The target is a DUF4097 family beta strand repeat-containing protein from Actinomycetes, possibly just one domain of it. The site is a row of short strands and their connecting loops, and the binder is an antibody Fv.

Target sequence: AQGTVKLDETASAHLTLMAGDVTVGRLGGPARITTQKGDLHITEAQRGTVELTTQAGDITIGTARGVSATLDAGTAYGRVHNALTNTEGAAAGLTIRATTSYGDITARSN

Starting heavy and light chains: VH: QVQLVQSGAEVKKPGSSVKVSCKASGDTLSNRLVSWVRQAPGQGLEWMGGIFPLIDTPNYAPKFQDTVTITADKSTNTVYMEMRSLRSEDTAVYYCASTWRTAFTNELREPWGQGTLVTVSS VL: QSALTQPASVSGSPGQSITISCTGTSSDVGNLDYVSWYQQHPGKAPKLMIFDSSERPSGVSNRFSGSKSGNTASLTISGLQVEDEADYYCSSVIKSLLIPVFGGGTKLTVL

In silico complex, binder last:
Amino acid sequence: AQGTVKLDETASAHLTLMAGDVTVGRLGGPARITTQKGDLHITEAQRGTVELTTQAGDITIGTARGVSATLDAGTAYGRVHNALTNTEGAAAGLTIRATTSYGDITARSN
Amino acid sequence: QVQLVQSGAEVKKPGSSVKVSCKASGDTLSNRLVSWVRQAPGQGLEWMGGIFPLIDTPNYAPKFQDTVTITADKSTNTVYMEMRSLRSEDTAVYYCASTWRTAFTNELREPWGQGTLVTVSS
Amino acid sequence: QSALTQPASVSGSPGQSITISCTGTSSDVGNLDYVSWYQQHPGKAPKLMIFDSSERPSGVSNRFSGSKSGNTASLTISGLQVEDEADYYCSSVIKSLLIPVFGGGTKLTVL
Repeated sequence: AQGTVKLDETASAHLTLMAGDVTVGRLGGPARITTQKGDLHITEAQRGTVELTTQAGDITIGTARGVSATLDAGTAYGRVHNALTNTEGAAAGLTIRATTSYGDITARSN
Repeated sequence: QVQLVQSGAEVKKPGSSVKVSCKASGDTLSNRLVSWVRQAPGQGLEWMGGIFPLIDTPNYAPKFQDTVTITADKSTNTVYMEMRSLRSEDTAVYYCASTWRTAFTNELREPWGQGTLVTVSS
Repeated sequence: QSALTQPASVSGSPGQSITISCTGTSSDVGNLDYVSWYQQHPGKAPKLMIFDSSERPSGVSNRFSGSKSGNTASLTISGLQVEDEADYYCSSVIKSLLIPVFGGGTKLTVL
């Protein structure tokens, strides 16, 4: 599938696209979102394992207020900006796994 | 740390094919960009193609698109490069390299394999 | 055609500084995105010396520095040492095609 996917609020998400951007406002639980070309944006993630993967594009994810998260992120060509402020290591209720090859990754606490 | 070990040297006849492996130890390749680069004797480095195993979609330099196939086997942490229709000018050392940037320092990590000499001669 | 152009050779004496240039030669190379520099001694795999135009990986001497201006990137080696004698390659990524390209390489001789 191609094009833009916008979800204001969802409990979980499992999406695979060849091309197109994905935007999720509030994500209540786990997700696996994959595209080859396109940006992935989650405004507020709450809990569970959130896996975001693109080959070419930027990944932006915010945590919900007061949520502890860990970040496993990587890119080859681009930068990782880790601005999470609430981390508890193994005790975190949100695990973020973000991967791109060509693009930036930003994670922040809201 | 990641170490990349490539398969051994090959001697091939023109018109045949070769498949070179690149196996990682110490960490997974699945979420990293893996590239193949060749270097003919006395010549410079030439990027051939690469793969992002997590998405399993290879990308090739236009020169190699018709003769090179790059694949990944995530279960064995191995990436392969197969070149078909070999010619004598394909004699070269073939390297794999893995490119990864750490989340905290943005330091680029790029281990290279030891290289595989492929000699194409009649 | 698209290429990164480097001088074929440069030379310097121990203790001197030298600069190796890397110039994008057409619109196909774009703005020299994600410039890296590699050192290669004979018989060895290339070693990453500079990434992102000017950043050094851990373990690379601060004698190696990189910069970029316009379509030209530069590698400067200060305080030349005999072991710096090697081939040096720049690379850049053509973002629209998602492919890296290498320059033709520069042989550094330390005399």

Residues are numbered sequentially along each chain. All structures and outcomes here are computed, with each edit judged by a model's prediction of the interface and nothing measured.

## Light 34

What does light Y34G do to the starting design? The mutant ranks far lower. Light Tyr34 lies against target Tyr77 and Gly78 and hydrogen-bonds to the Tyr77 backbone. Glycine makes no lasting contact, probably leaving this loop without support.

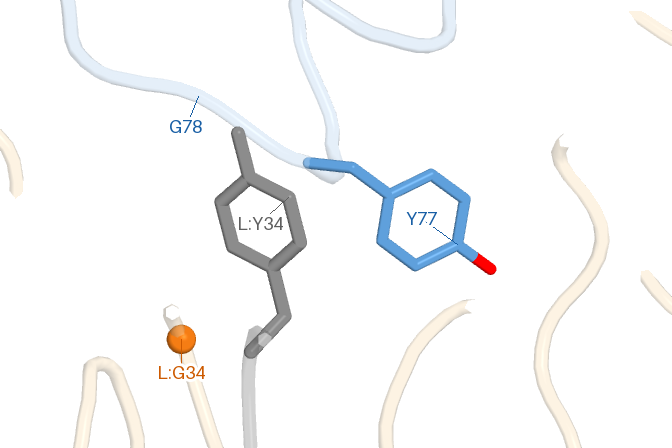
Light Y34G beside target Tyr77 and Gly78, with the old side chain gray, the new residue orange and the target blue. The close-ups each come from a single predicted structure, whose polar contacts are dashed; the discussion ignores those that don't recur across predictions.

## Heavy 52

How does heavy F52W fare? It is predicted to bind better and becomes the best design so far. Phenylalanine touches target Thr53, Gln55, Thr99 and Thr100. Tryptophan keeps Thr99, reaches Gly74 through Ala76 and hydrogen-bonds to Ser101, while heavy Asn31 gains hydrogen bonds to target Asp72 and Ala98. The benefit may come from this wider resettling.

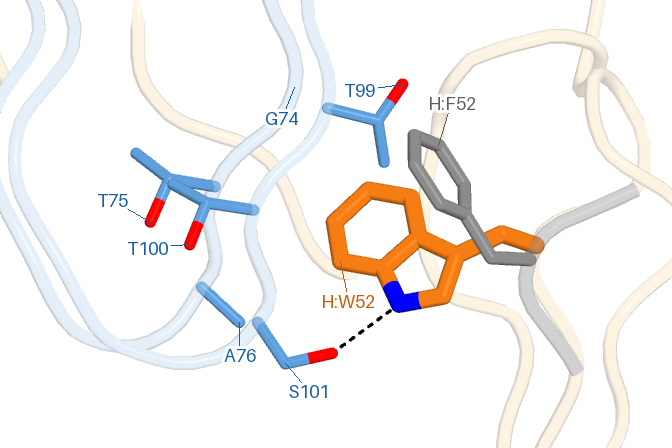
Heavy F52W near target Gly74 to Ala76 and Thr99 to Ser101, with the old binder laid onto the new pose.

## Light 34 and 52

What follows from combining light Y34R and D52S? Predicted binding weakens sharply. Arginine keeps the bond to the target's Tyr77 backbone and adds a salt bridge to Asp104, but leaves Gly78. Serine gives up the salt bridge to target Arg79, which light Glu55 takes over. Either edit could be responsible.

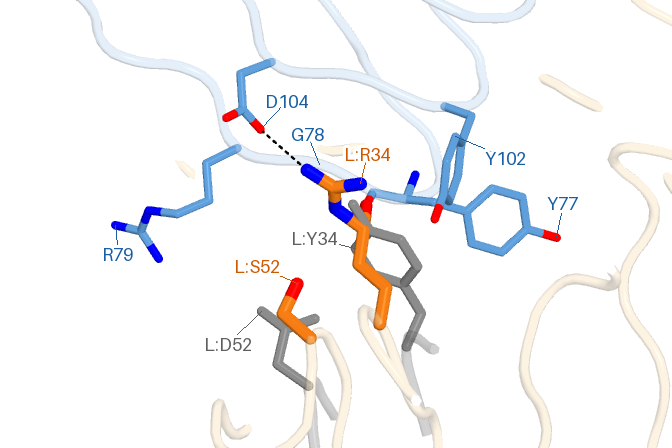
Light Y34R and D52S with target Tyr77, Arg79 and Asp104.

## Heavy 31 and light 34

And if light Y34R is paired with heavy N31V? This mutant ranks far worse, and the model cannot place it reliably, so its contacts are unknown. Valine lacks the amide with which heavy Asn31 hydrogen-bonds around target Asp72, Ala98 and Thr99, but that loss cannot be separated from the loss of light Tyr34.

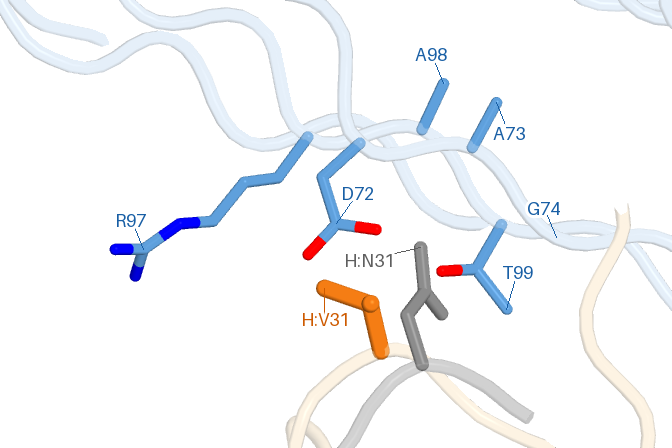
Heavy N31V near target Asp72, Ala98 and Thr99.

## Heavy 106

What is the effect of heavy N106Q? By the model, the mutant is much less likely to bind. The longer amide still hydrogen-bonds to the target's Val80 backbone but leaves Arg79, and heavy Asn31 loses its bonds to target Asp72 and Ala98. The extra length may disturb this particular pose.

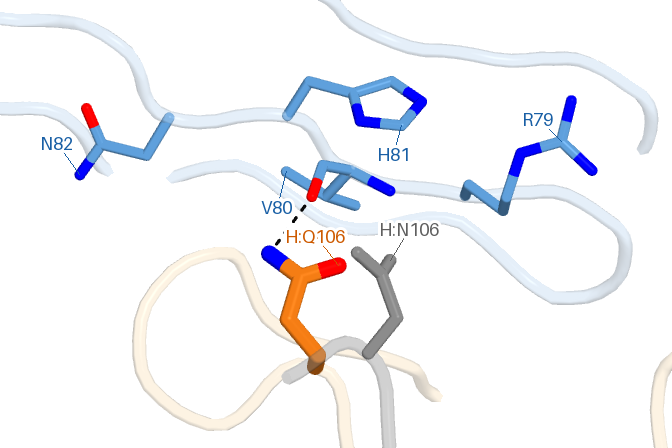
Heavy N106Q beside target Arg79 and Val80.

## Heavy 52 again

How does heavy W52Y compare with the best design so far? It ranks far lower. Tyrosine hydrogen-bonds to the target backbone at Ala76 and Thr100, but gives up tryptophan's bond to Ser101 and its contact with Gly74 and Thr75. Heavy Asn31 also loses bonds, so the cause may extend beyond the ring.

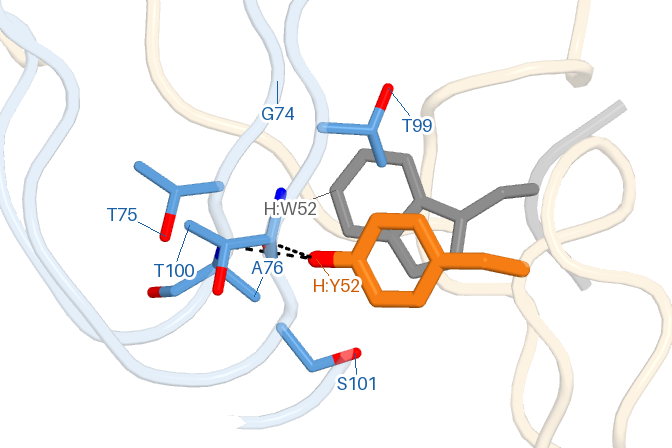
Heavy W52Y among target Gly74 to Ala76 and Thr99 to Ser101.

## Light 33

What does light D33E bring? The ranking hardly moves, and the edit is dropped. Aspartate has no stable contact, whereas the longer glutamate hydrogen-bonds to target Tyr102. Such a bond may only replace one to water.

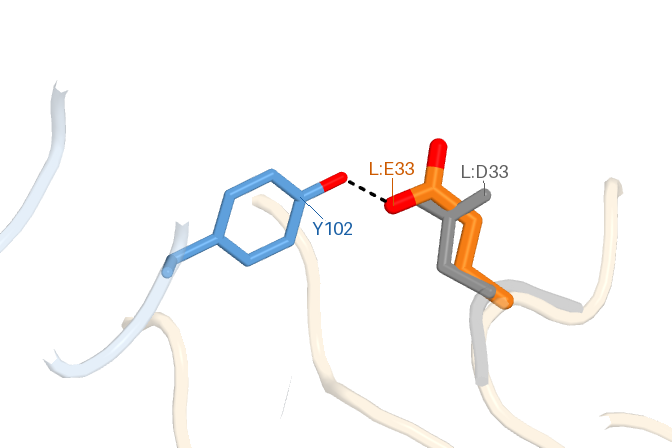
Light D33E beside target Tyr102.

## Heavy 52 and 100

What happens with heavy W52L and W100Y together? The pair is predicted to strengthen binding, and both edits are carried forward. Leucine retains only target Thr99, while tyrosine rests against Gly74, where the old tryptophan merely grazed Thr75. Heavy Leu33 now reaches target Tyr77, Ser101 and Tyr102, although heavy Asn31 loses its bonds to Asp72 and Ala98. Smaller side chains may permit a closer fit, but neither edit can be credited alone.

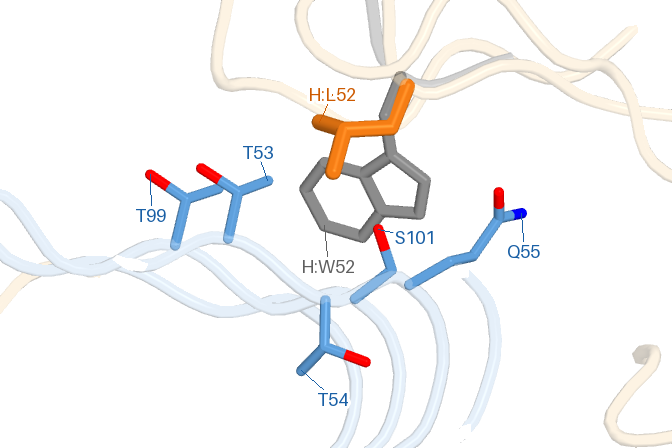
Heavy W52L near target Gln55, Thr99 and Ser101, with the old binder laid onto the new pose.

## Heavy 52 and 54

Where do heavy L52H and L54S leave the design? It ranks much worse. Both new residues still touch target Thr99, but position 54 loses Thr53, and heavy Leu33 loses Ser101 and Tyr102. These more polar side chains may cover the threonine methyl groups less well.

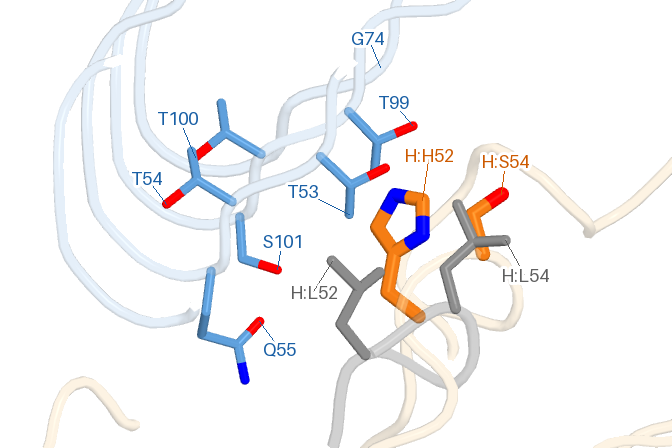
Heavy L52H and L54S near target Thr53 and Thr99.

## Light 34 and 98

What comes of light Y34F with L98F? Predicted binding is about the same, so neither stays. Phe34 loses the hydrogen bond but still covers target Tyr77 and Gly78, suggesting that the ring matters more than the hydroxyl. Phe98 keeps leucine's backbone bond and contact with target Tyr102, and adds Ala56.

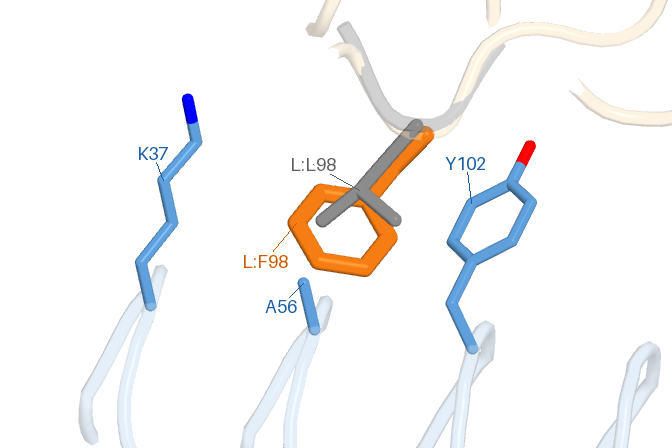
Light L98F with target Ala56 and Tyr102.

## Heavy 52 and 100 again

How do heavy L52I and Y100L perform? The mutant is predicted to bind far worse. Isoleucine keeps target Thr99 and adds Ser101, and leucine still meets Gly74, but heavy Leu33 loses Ser101 and Tyr102. A flat ring may suit the exposed glycine backbone better, though the contacts do not settle which edit costs more.

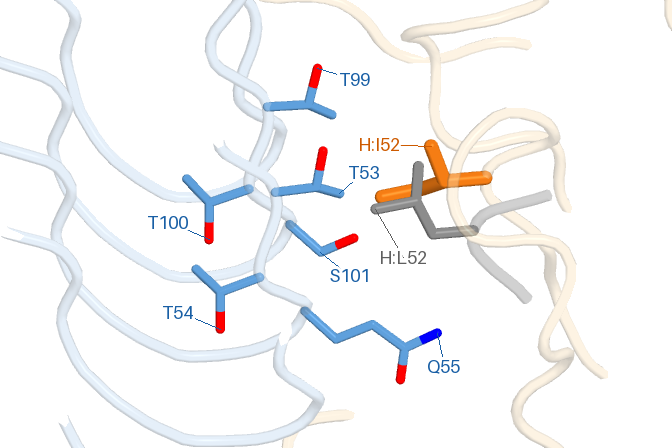
Heavy L52I near target Thr99 and Ser101.

## Heavy 55 and 106

What if heavy N106Q comes with heavy I55L? The mutant ranks about level and is set aside. Leu55 keeps target Thr53 and Gln55 while trading Gln36 and Thr54 for Thr34. Gln106 loses asparagine's hydrogen bond and only brushes target Val80. Its earlier penalty therefore seems to depend on the surrounding sequence.

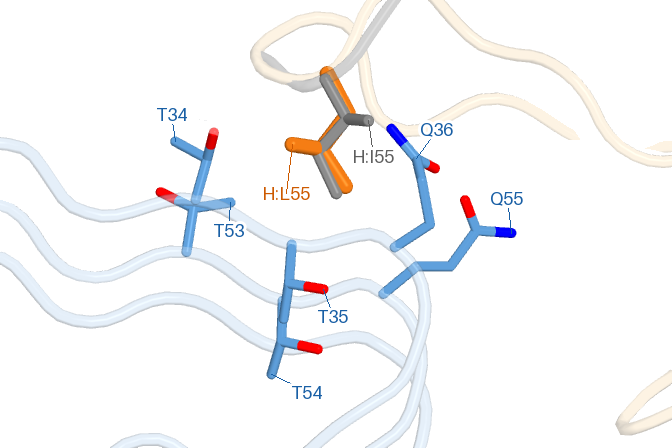
Heavy I55L near target Thr34, Gln36, Thr53 and Gln55.

## Heavy 103 and light 52

What do heavy A103F and light D52E change? The ranking is essentially unchanged, and neither is kept. Phenylalanine preserves alanine's backbone bond to target Ala73 and spreads over Leu71, Asp72, Val80 and Asn82. Glutamate preserves the Arg79 salt bridge and adds a bond to the Gly78 backbone. Contacts lost by heavy Arg101 and Asn106 may offset these gains.

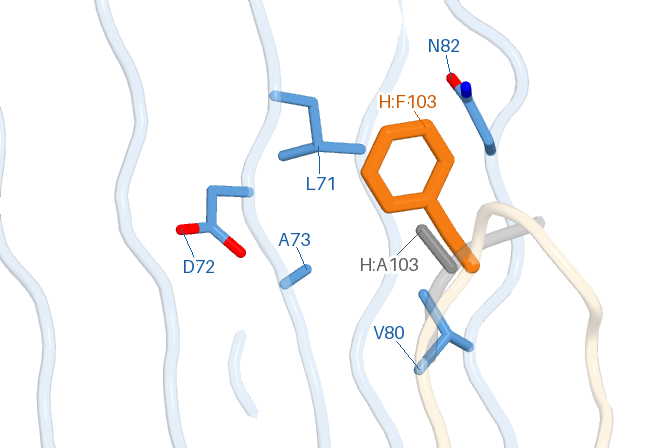
Heavy A103F with target Leu71 to Ala73, Val80 and Asn82.

## Heavy 102 and light 100

How does heavy T102S with light P100A turn out? It ranks higher and becomes the best design so far. Serine, like threonine, only skims target Ala73, Gly74 and Val80, and alanine loses proline's faint contact with Tyr77 and Tyr102. The contacts do not explain the improvement.

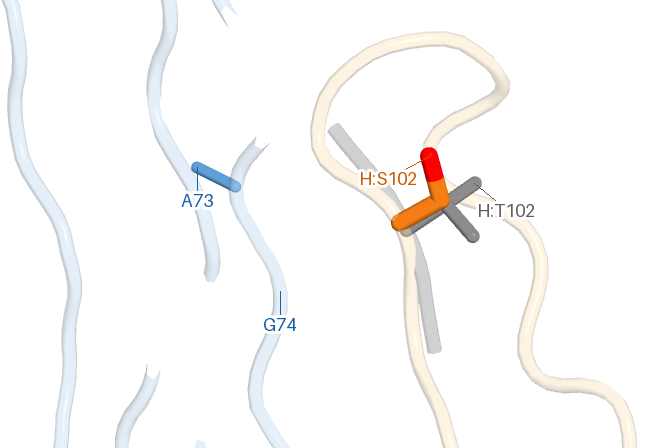
Heavy T102S beside target Ala73 and Gly74.

## Heavy 52 and 59

What results from heavy L52N plus N59E? Predicted binding stays much the same, and neither edit is adopted. Asn52 exchanges leucine's contact with target Thr99 for a hydrogen bond to Ser101, so a polar residue can fit here. Position 59 stays at the fringe of target Gln55.

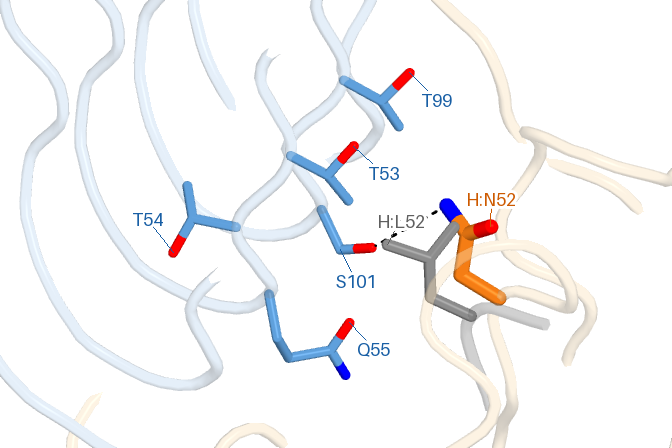
Heavy L52N near target Thr99 and Ser101.

## What the target wants

The best design overall carries heavy F52L, W100Y and T102S with light P100A. It ranks far above the start, and its predicted interface is confident.

Final sequences: VH: QVQLVQSGAEVKKPGSSVKVSCKASGDTLSNRLVSWVRQAPGQGLEWMGGILPLIDTPNYAPKFQDTVTITADKSTNTVYMEMRSLRSEDTAVYYCASTYRSAFTNELREPWGQGTLVTVSS VL: QSALTQPASVSGSPGQSITISCTGTSSDVGNLDYVSWYQQHPGKAPKLMIFDSSERPSGVSNRFSGSKSGNTASLTISGLQVEDEADYYCSSVIKSLLIAVFGGGTKLTVL

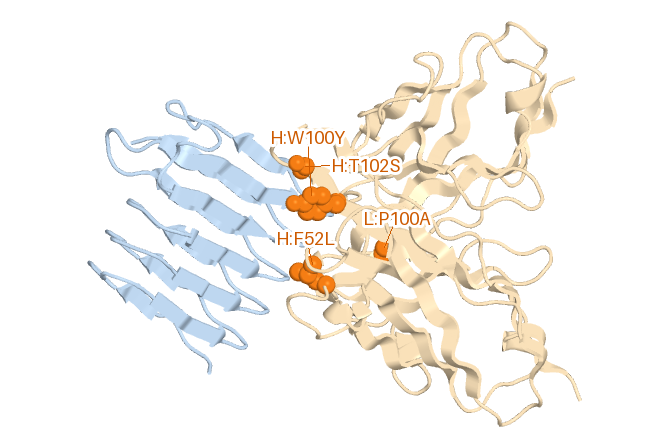
The final complex, with the target pale blue, the binder pale orange and side chains that differ from the start as orange spheres.

The predictions favor an aromatic ring at light 34 against target Tyr77 and Gly78, and an acid at light 52 facing Arg79. Heavy Arg101 and Ala103 pair with the target backbone at Thr75 and Ala73, while heavy Leu33 and light Val93 and Leu98 give nonpolar cover around Tyr77 and Tyr102.

On the heavy chain, the favored combination is Leu52 against target Thr99 and Tyr100 over Gly74, with nonpolar residues at 54 and 55 covering Thr53. Position 52 follows no simple rule of size or polarity.

The predictions argue against glycine at light 34, and probably arginine too. They also disfavor heavy Tyr52 in the setting tried, His52 with Ser54, and Ile52 with Leu100, while heavy Gln106 is risky. Extra contacts alone do not reliably improve predicted binding.